Reshaping a minibinder against a stress-response A/B barrel protein

Our target is a stress-response A/B barrel domain-containing protein from Dikarya.

Target sequence: MAPVTRFAAFKYKPGTTNEQKRASLDGLIKLYEDNAHMVDVGPRGGANNSTEGFDKGFDVVFTVVFKSKAHRDEFVPDPAHLAYKESIMSIVEDVIVYDYEEGVFGY

Starting minibinder sequence: ESKVEWILRKIKTGAEYFPKMKSIEFKREMLSIIKRLLKKGRKENKAEGGSEEVKKKLEEYKKIYERFVKELAELEKQ

Predicted structure:
Amino acid sequence: MAPVTRFAAFKYKPGTTNEQKRASLDGLIKLYEDNAHMVDVGPRGGANNSTEGFDKGFDVVFTVVFKSKAHRDEFVPDPAHLAYKESIMSIVEDVIVYDYEEGVFGY
Amino acid sequence: ESKVEWILRKIKTGAEYFPKMKSIEFKREMLSIIKRLLKKGRKENKAEGGSEEVKKKLEEYKKIYERFVKELAELEKQ
Repeated sequence: MAPVTRFAAFKYKPGTTNEQKRASLDGLIKLYEDNAHMVDVGPRGGANNSTEGFDKGFDVVFTVVFKSKAHRDEFVPDPAHLAYKESIMSIVEDVIVYDYEEGVFGY
Repeated sequence: ESKVEWILRKIKTGAEYFPKMKSIEFKREMLSIIKRLLKKGRKENKAEGGSEEVKKKLEEYKKIYERFVKELAELEKQ
């Protein structure tokens, strides 16, 4: 079974505090710890420090490698995952999520 | 942890979060998730030997799910 990599990025709302950002991070870490059986790697991530002007205003990125497409498919509708998404609505203005298989481009 | 025990834990998690959630849209999605997990749990319990204890837990969660459906319907009227 081929692993699936998830790339996610958050853009915080103006005025989001460091305490809120930390709570969001801790919640994400806990979410994946509770679902570690689905995951080979991660979450790995960090705050944006790009200087080239191509970040589109996004503040932080995370990557996770799911063991397989089936594990990713089980994670997507996970109850804790859904609850986490609601919990960050008050501090996150925008989210990018991209799932891919390493080396698979279609061209 | 067996596949059935994992499913029961996920149903429990969803049932615990549902009353705390504020968005009607997210609540509706949570109910869809719990419904699917209940169906999957019944299927997996049969595959693992049909434990009566698991069957009873699934029936209890089904009643909770049905109560949540009614609660959401009331919220949607407001």

Every structure and every effect on binding described here is computed, and none is measured.

We begin with Phe26→Leu, in the binder's second helix, which is predicted to weaken binding. The phenylalanine ring lies against the target's Leu82, Lys85, Glu86 and Met89, whereas leucine reaches only Leu82 and Glu86. Farther off, binder Trp6 loses its hydrogen bond to target His37. Either loss could contribute, and the starting design remains the incumbent, our best so far.

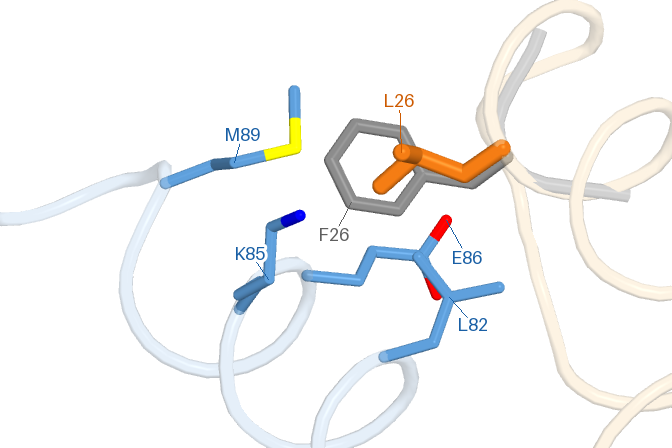
Phe26→Leu is shown with the old side chain in gray, the new one in orange, and target Leu82, Lys85, Glu86 and Met89 in blue. Each close-up shows one of several predicted models, with close polar atoms joined by dashes; a bond that most other predictions lack is treated as absent in the text.

Round two, Met21→Trp, scores far below the incumbent. Methionine sits in the loop between the binder's first two helices and rests on target Leu82 and Glu86. With tryptophan, the complex cannot be modelled reliably, so we have no new contacts to read. Perhaps the rigid double ring cannot fit where a flexible chain does.

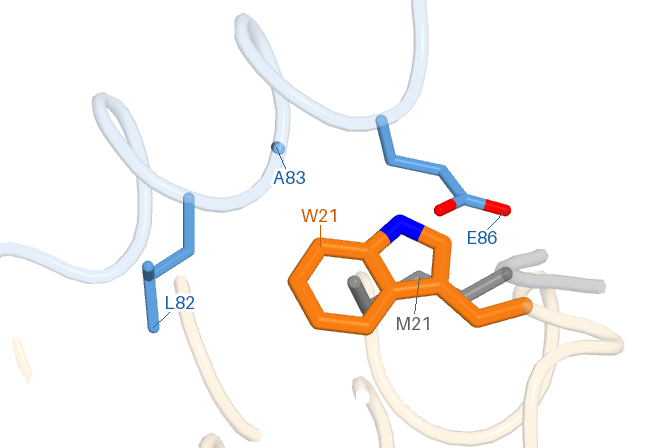
Met21→Trp is shown near target Leu82, Ala83 and Glu86.

In round three, Tyr17→Ala in the binder's first helix is predicted to be harmless. Tyrosine covers target Ala80 and Ala83, while alanine only grazes Ala83, which suggests that the ring contributes little. A tie does not displace the incumbent, so tyrosine stays.

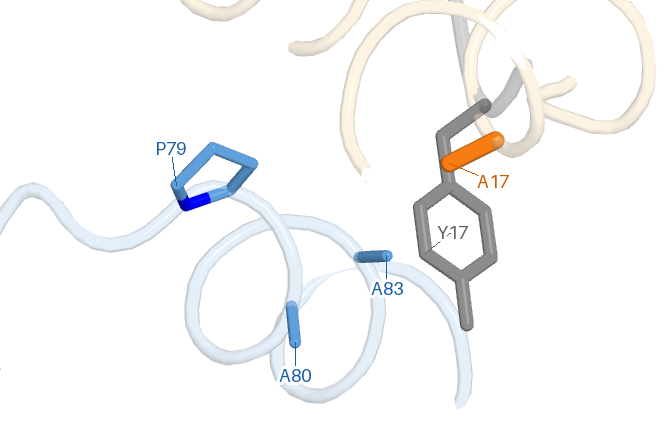
Tyr17→Ala appears opposite target Pro79, Ala80 and Ala83.

Round four brings Lys62→Gln, and predicted binding is essentially unchanged. This position is in the binder's third helix, where neither side chain keeps up any contact with the target.

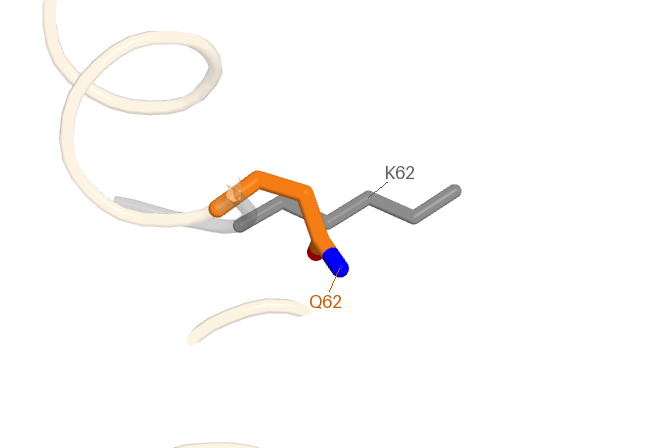
Lys62→Gln is shown with no target residue near enough to draw.

Thr13→Arg, in round five, scores level with the incumbent. From the first helix, threonine touches target Ala80. Arginine reaches instead to target Asp34, lying against it, forming a salt bridge and hydrogen bonding to its backbone. Meanwhile binder Tyr17 picks up target Pro79, and binder Lys10 stops resting on target Asp78. The cost of ordering and desolvating a long charged side chain may cancel what the new bonds offer.

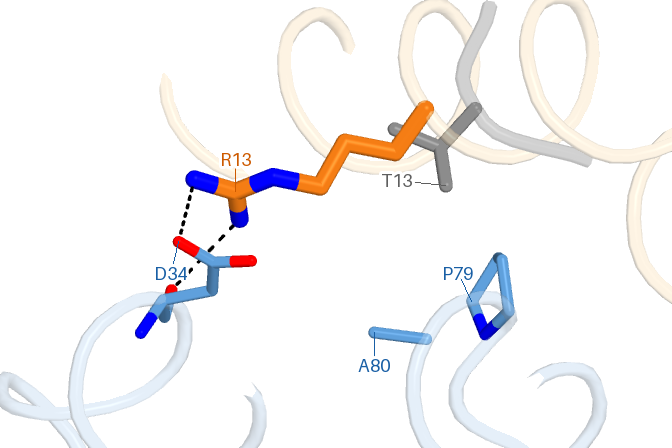
Thr13→Arg is drawn with target Asp34, Pro79 and Ala80.

Round six tries Phe26→Asp, which is predicted to weaken binding severely. The ring's broad coverage shrinks to contact with target Glu86 alone, and that puts negative charge beside negative charge. Packing is also lost between binder Lys10 and target Asp78, and between binder Ile33 and target Leu82. Repulsion on top of lost nonpolar contact is the likely explanation.

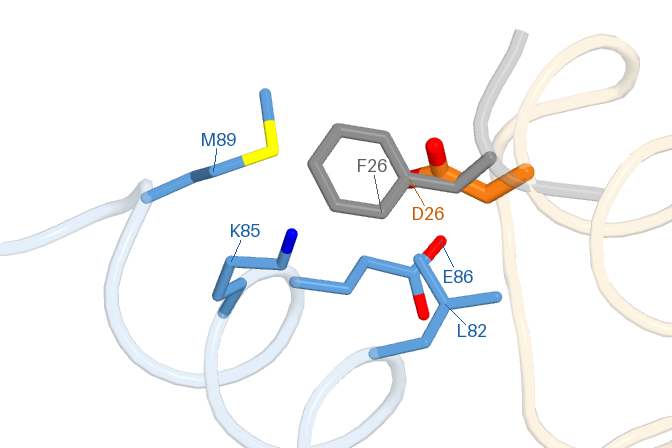
Phe26→Asp is seen among target Leu82, Lys85, Glu86 and Met89.

In round seven, Ile33→Ser in the second helix outperforms the incumbent in silico. Isoleucine leans on target Pro77, Pro79 and Leu82. Serine keeps only Pro77, but adds a hydrogen bond to that residue's backbone. Other packing falls away too: binder Lys10 from target Pro79, binder Tyr17 from target Ala80, and binder Met21 from target Leu82. So why the gain? Plausibly, a small hydroxyl that satisfies a backbone carbonyl suits this spot better than a branched hydrocarbon. We carry Ser33 forward.

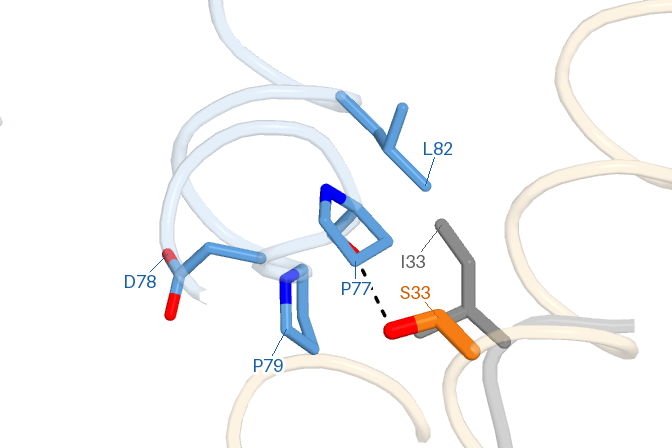
Ile33→Ser is shown beside target Pro77, Asp78, Pro79 and Leu82.

Round eight makes Phe26→Leu on the new incumbent, and here it is predicted to be harmless. Phenylalanine now touches target Lys85, Glu86 and Met89. Leucine holds Lys85 and Glu86, while binder Ser23 takes up target Met89 and binder Thr13 gains target Pro79. That compensation may be why a replacement that cost something earlier is tolerated in this setting. Phe26 stays.

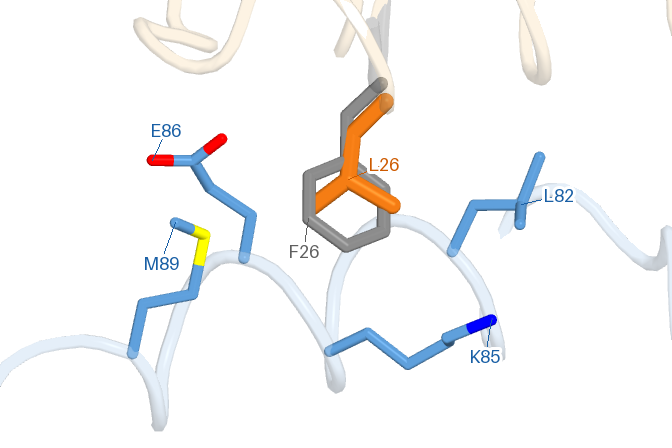
Phe26→Leu is pictured with target Leu82, Lys85, Glu86 and Met89.

Met21→Leu, in round nine, makes no appreciable difference to predicted binding. Both side chains rest against target Glu86, so one medium-sized nonpolar residue seems able to stand in for the other.

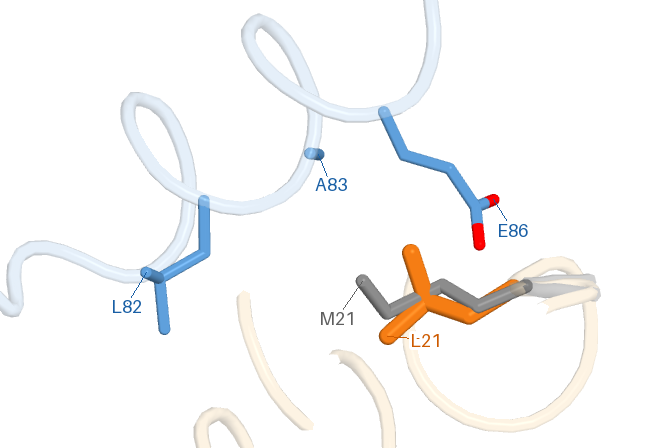
Met21→Leu appears alongside target Leu82, Ala83 and Glu86.

Round ten, Arg9→Gln in the first helix, also scores on a par with the incumbent. Arginine only brushes target Asp34, and glutamine finds no lasting partner, so there is apparently little to lose.

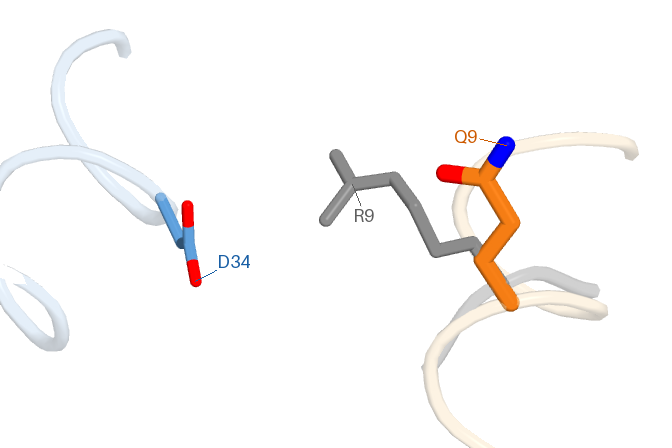
Arg9→Gln is shown near target Asp34.

In round eleven, Met21→Asn underperforms in silico. Asparagine still touches target Glu86 and even hydrogen bonds to it, but the backbones of binder Lys22 and Ser23 lose their own hydrogen bonds to that glutamate. Binder Phe26 trades target Lys85 for Leu82 and Ala83, and binder Lys40 comes to lie on target Glu74. A reasonable reading is that the polar side chain competes with the loop's backbone, disrupting a better arrangement than it creates.

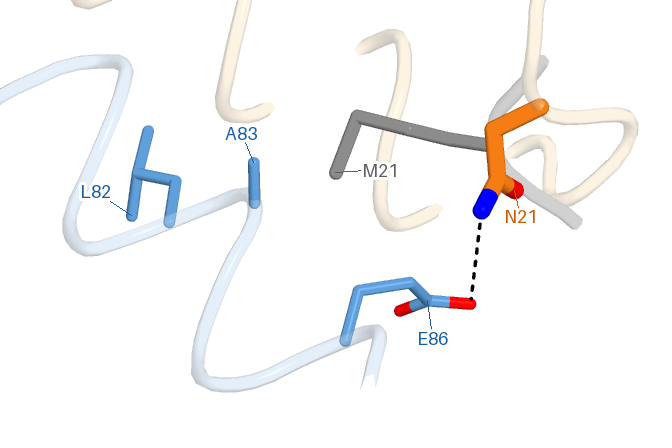
Met21→Asn is drawn with target Leu82, Ala83 and Glu86.

Round twelve repeats Tyr17→Ala, now with Ser33 present, and again it is predicted to be harmless. Contact with target Ala83 dwindles to a light touch, while binder Thr13 gains target Pro79. The ring still looks dispensable, though removing it earns nothing.

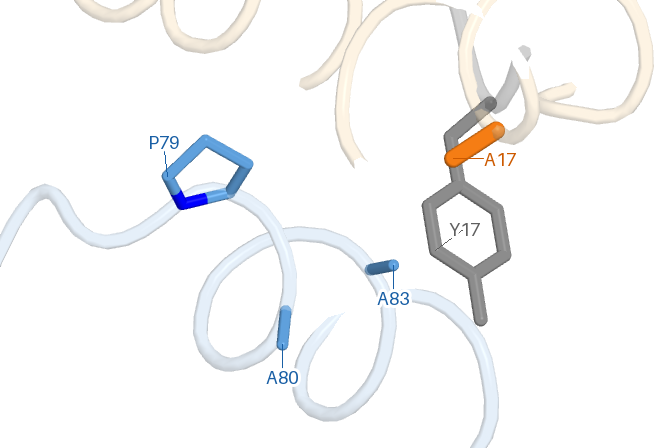
Tyr17→Ala is seen facing target Pro79, Ala80 and Ala83.

Round thirteen, Trp6→Tyr in the first helix, is predicted to strengthen binding. Tryptophan lies against target His37 and Glu74 but hydrogen bonds only to the histidine. Tyrosine preserves all of that and bonds to the glutamate as well. Its hydroxyl can both donate and accept, whereas the indole NH can only donate, and this may account for the gain. Elsewhere, binder Thr13 shifts from target Ala80 to Pro79, and binder Ser23 meets target Met89. Tyr6 joins Ser33 in the incumbent.

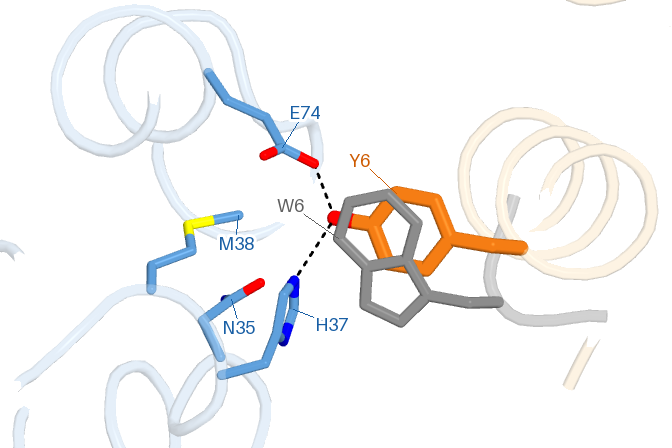
Trp6→Tyr is shown among target Asn35, His37, Met38 and Glu74.

With Phe26→His, round fourteen scores about the same as the incumbent. Histidine keeps the ring contacts with target Lys85, Glu86 and Met89 and adds a hydrogen bond to Glu86, while binder Ser23 loses its packing against that glutamate. The new bond may merely repay the cost of taking a polar ring out of water. We keep phenylalanine.

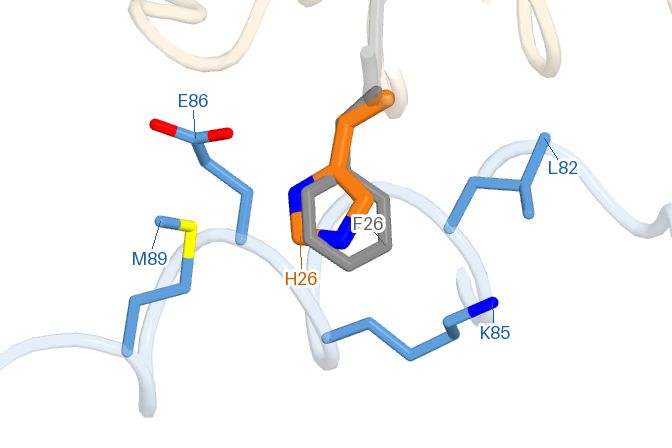
Phe26→His appears with target Leu82, Lys85, Glu86 and Met89.

Round fifteen's replacement, Ser23→Trp, is predicted to be very harmful. This loop serine nestles against target Glu86 and Met89, with its backbone bonded to Glu86. The tryptophan variant gives no trustworthy bound structure, so we can only suspect that its bulk crowds the loop off the target.

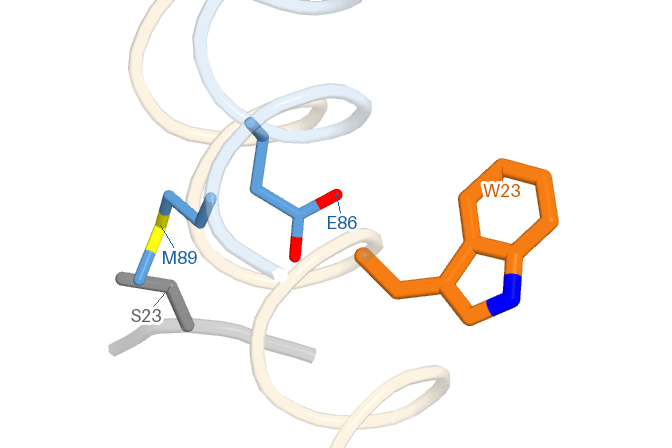
Ser23→Trp, laid onto the earlier design's pose, is shown with target Glu86 and Met89.

In round sixteen, Tyr17→Leu leaves predicted binding about where it was. Leucine retains target Ala83 and gives up Ala80, while binder Thr13 slips off target Pro79 and binder Ser23 off target Met89. These contacts appear to matter little.

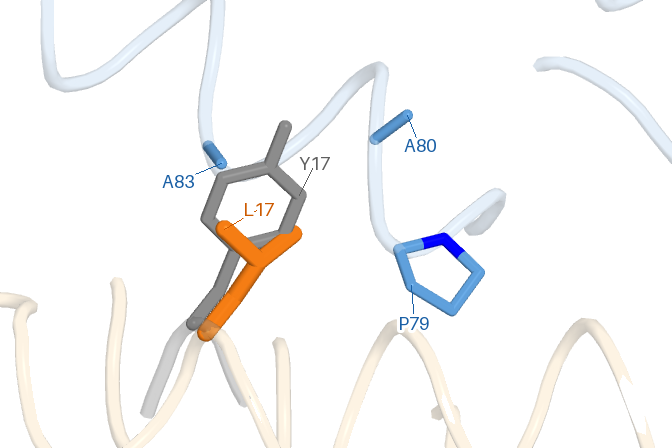
Tyr17→Leu is drawn opposite target Pro79, Ala80 and Ala83.

Round seventeen returns to Lys62→Gln, which ties with the incumbent in silico. As before, neither residue engages the target in a sustained way, and lysine stays.

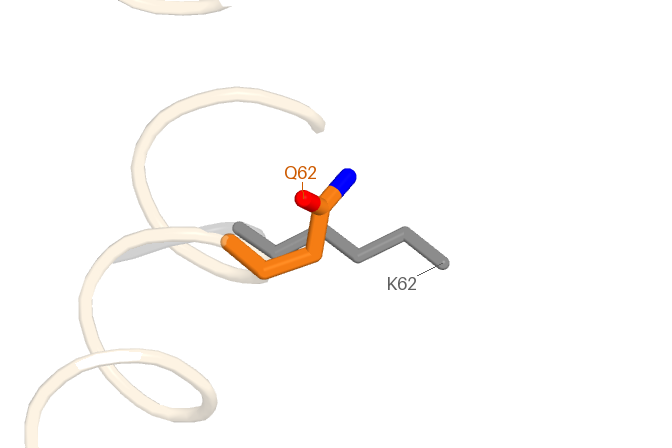
Lys62→Gln is pictured without target residues, since none lies close enough.

The best design overall therefore carries Trp6→Tyr/Ile33→Ser, and in the predictions it scores far above the start, with a confidently modelled interface.

Final sequence: ESKVEYILRKIKTGAEYFPKMKSIEFKREMLSSIKRLLKKGRKENKAEGGSEEVKKKLEEYKKIYERFVKELAELEKQ

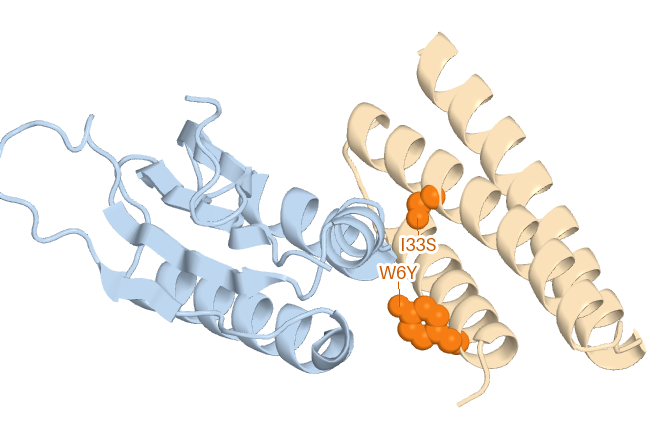
The whole final complex has the target in pale blue and the binder in pale orange, with the changed side chains, Tyr6 and Ser33, as orange spheres.

So what does this target want? The predictions favor well-placed hydroxyls: a tyrosine at binder position 6 that spans target His37 and Glu74, and a small serine at binder position 33 that reaches the backbone of target Pro77. They favor a binder loop whose backbone at Lys22 and Ser23 holds target Glu86, supported by methionine or leucine at 21 and, as far as we can tell, a small residue at 23. At binder position 26 they favor a ring over target Lys85, Glu86 and Met89, with histidine matching phenylalanine and leucine depending on its surroundings.

The modelled interface also has binder Lys10 bonding to target Asn35 and Asp78, binder Glu29 pairing with target Lys85, and binder Met30, Arg36 and Leu37 covering the target's Pro77, Pro79 and Leu82 patch, although no round tests these. Binder positions 9, 13, 17 and 62 tolerate the replacements tried. What the predictions disfavor is negative charge at 26, tryptophan at 21 or 23, and asparagine at 21, where an added hydrogen bond comes with the loss of the backbone's grip on the target.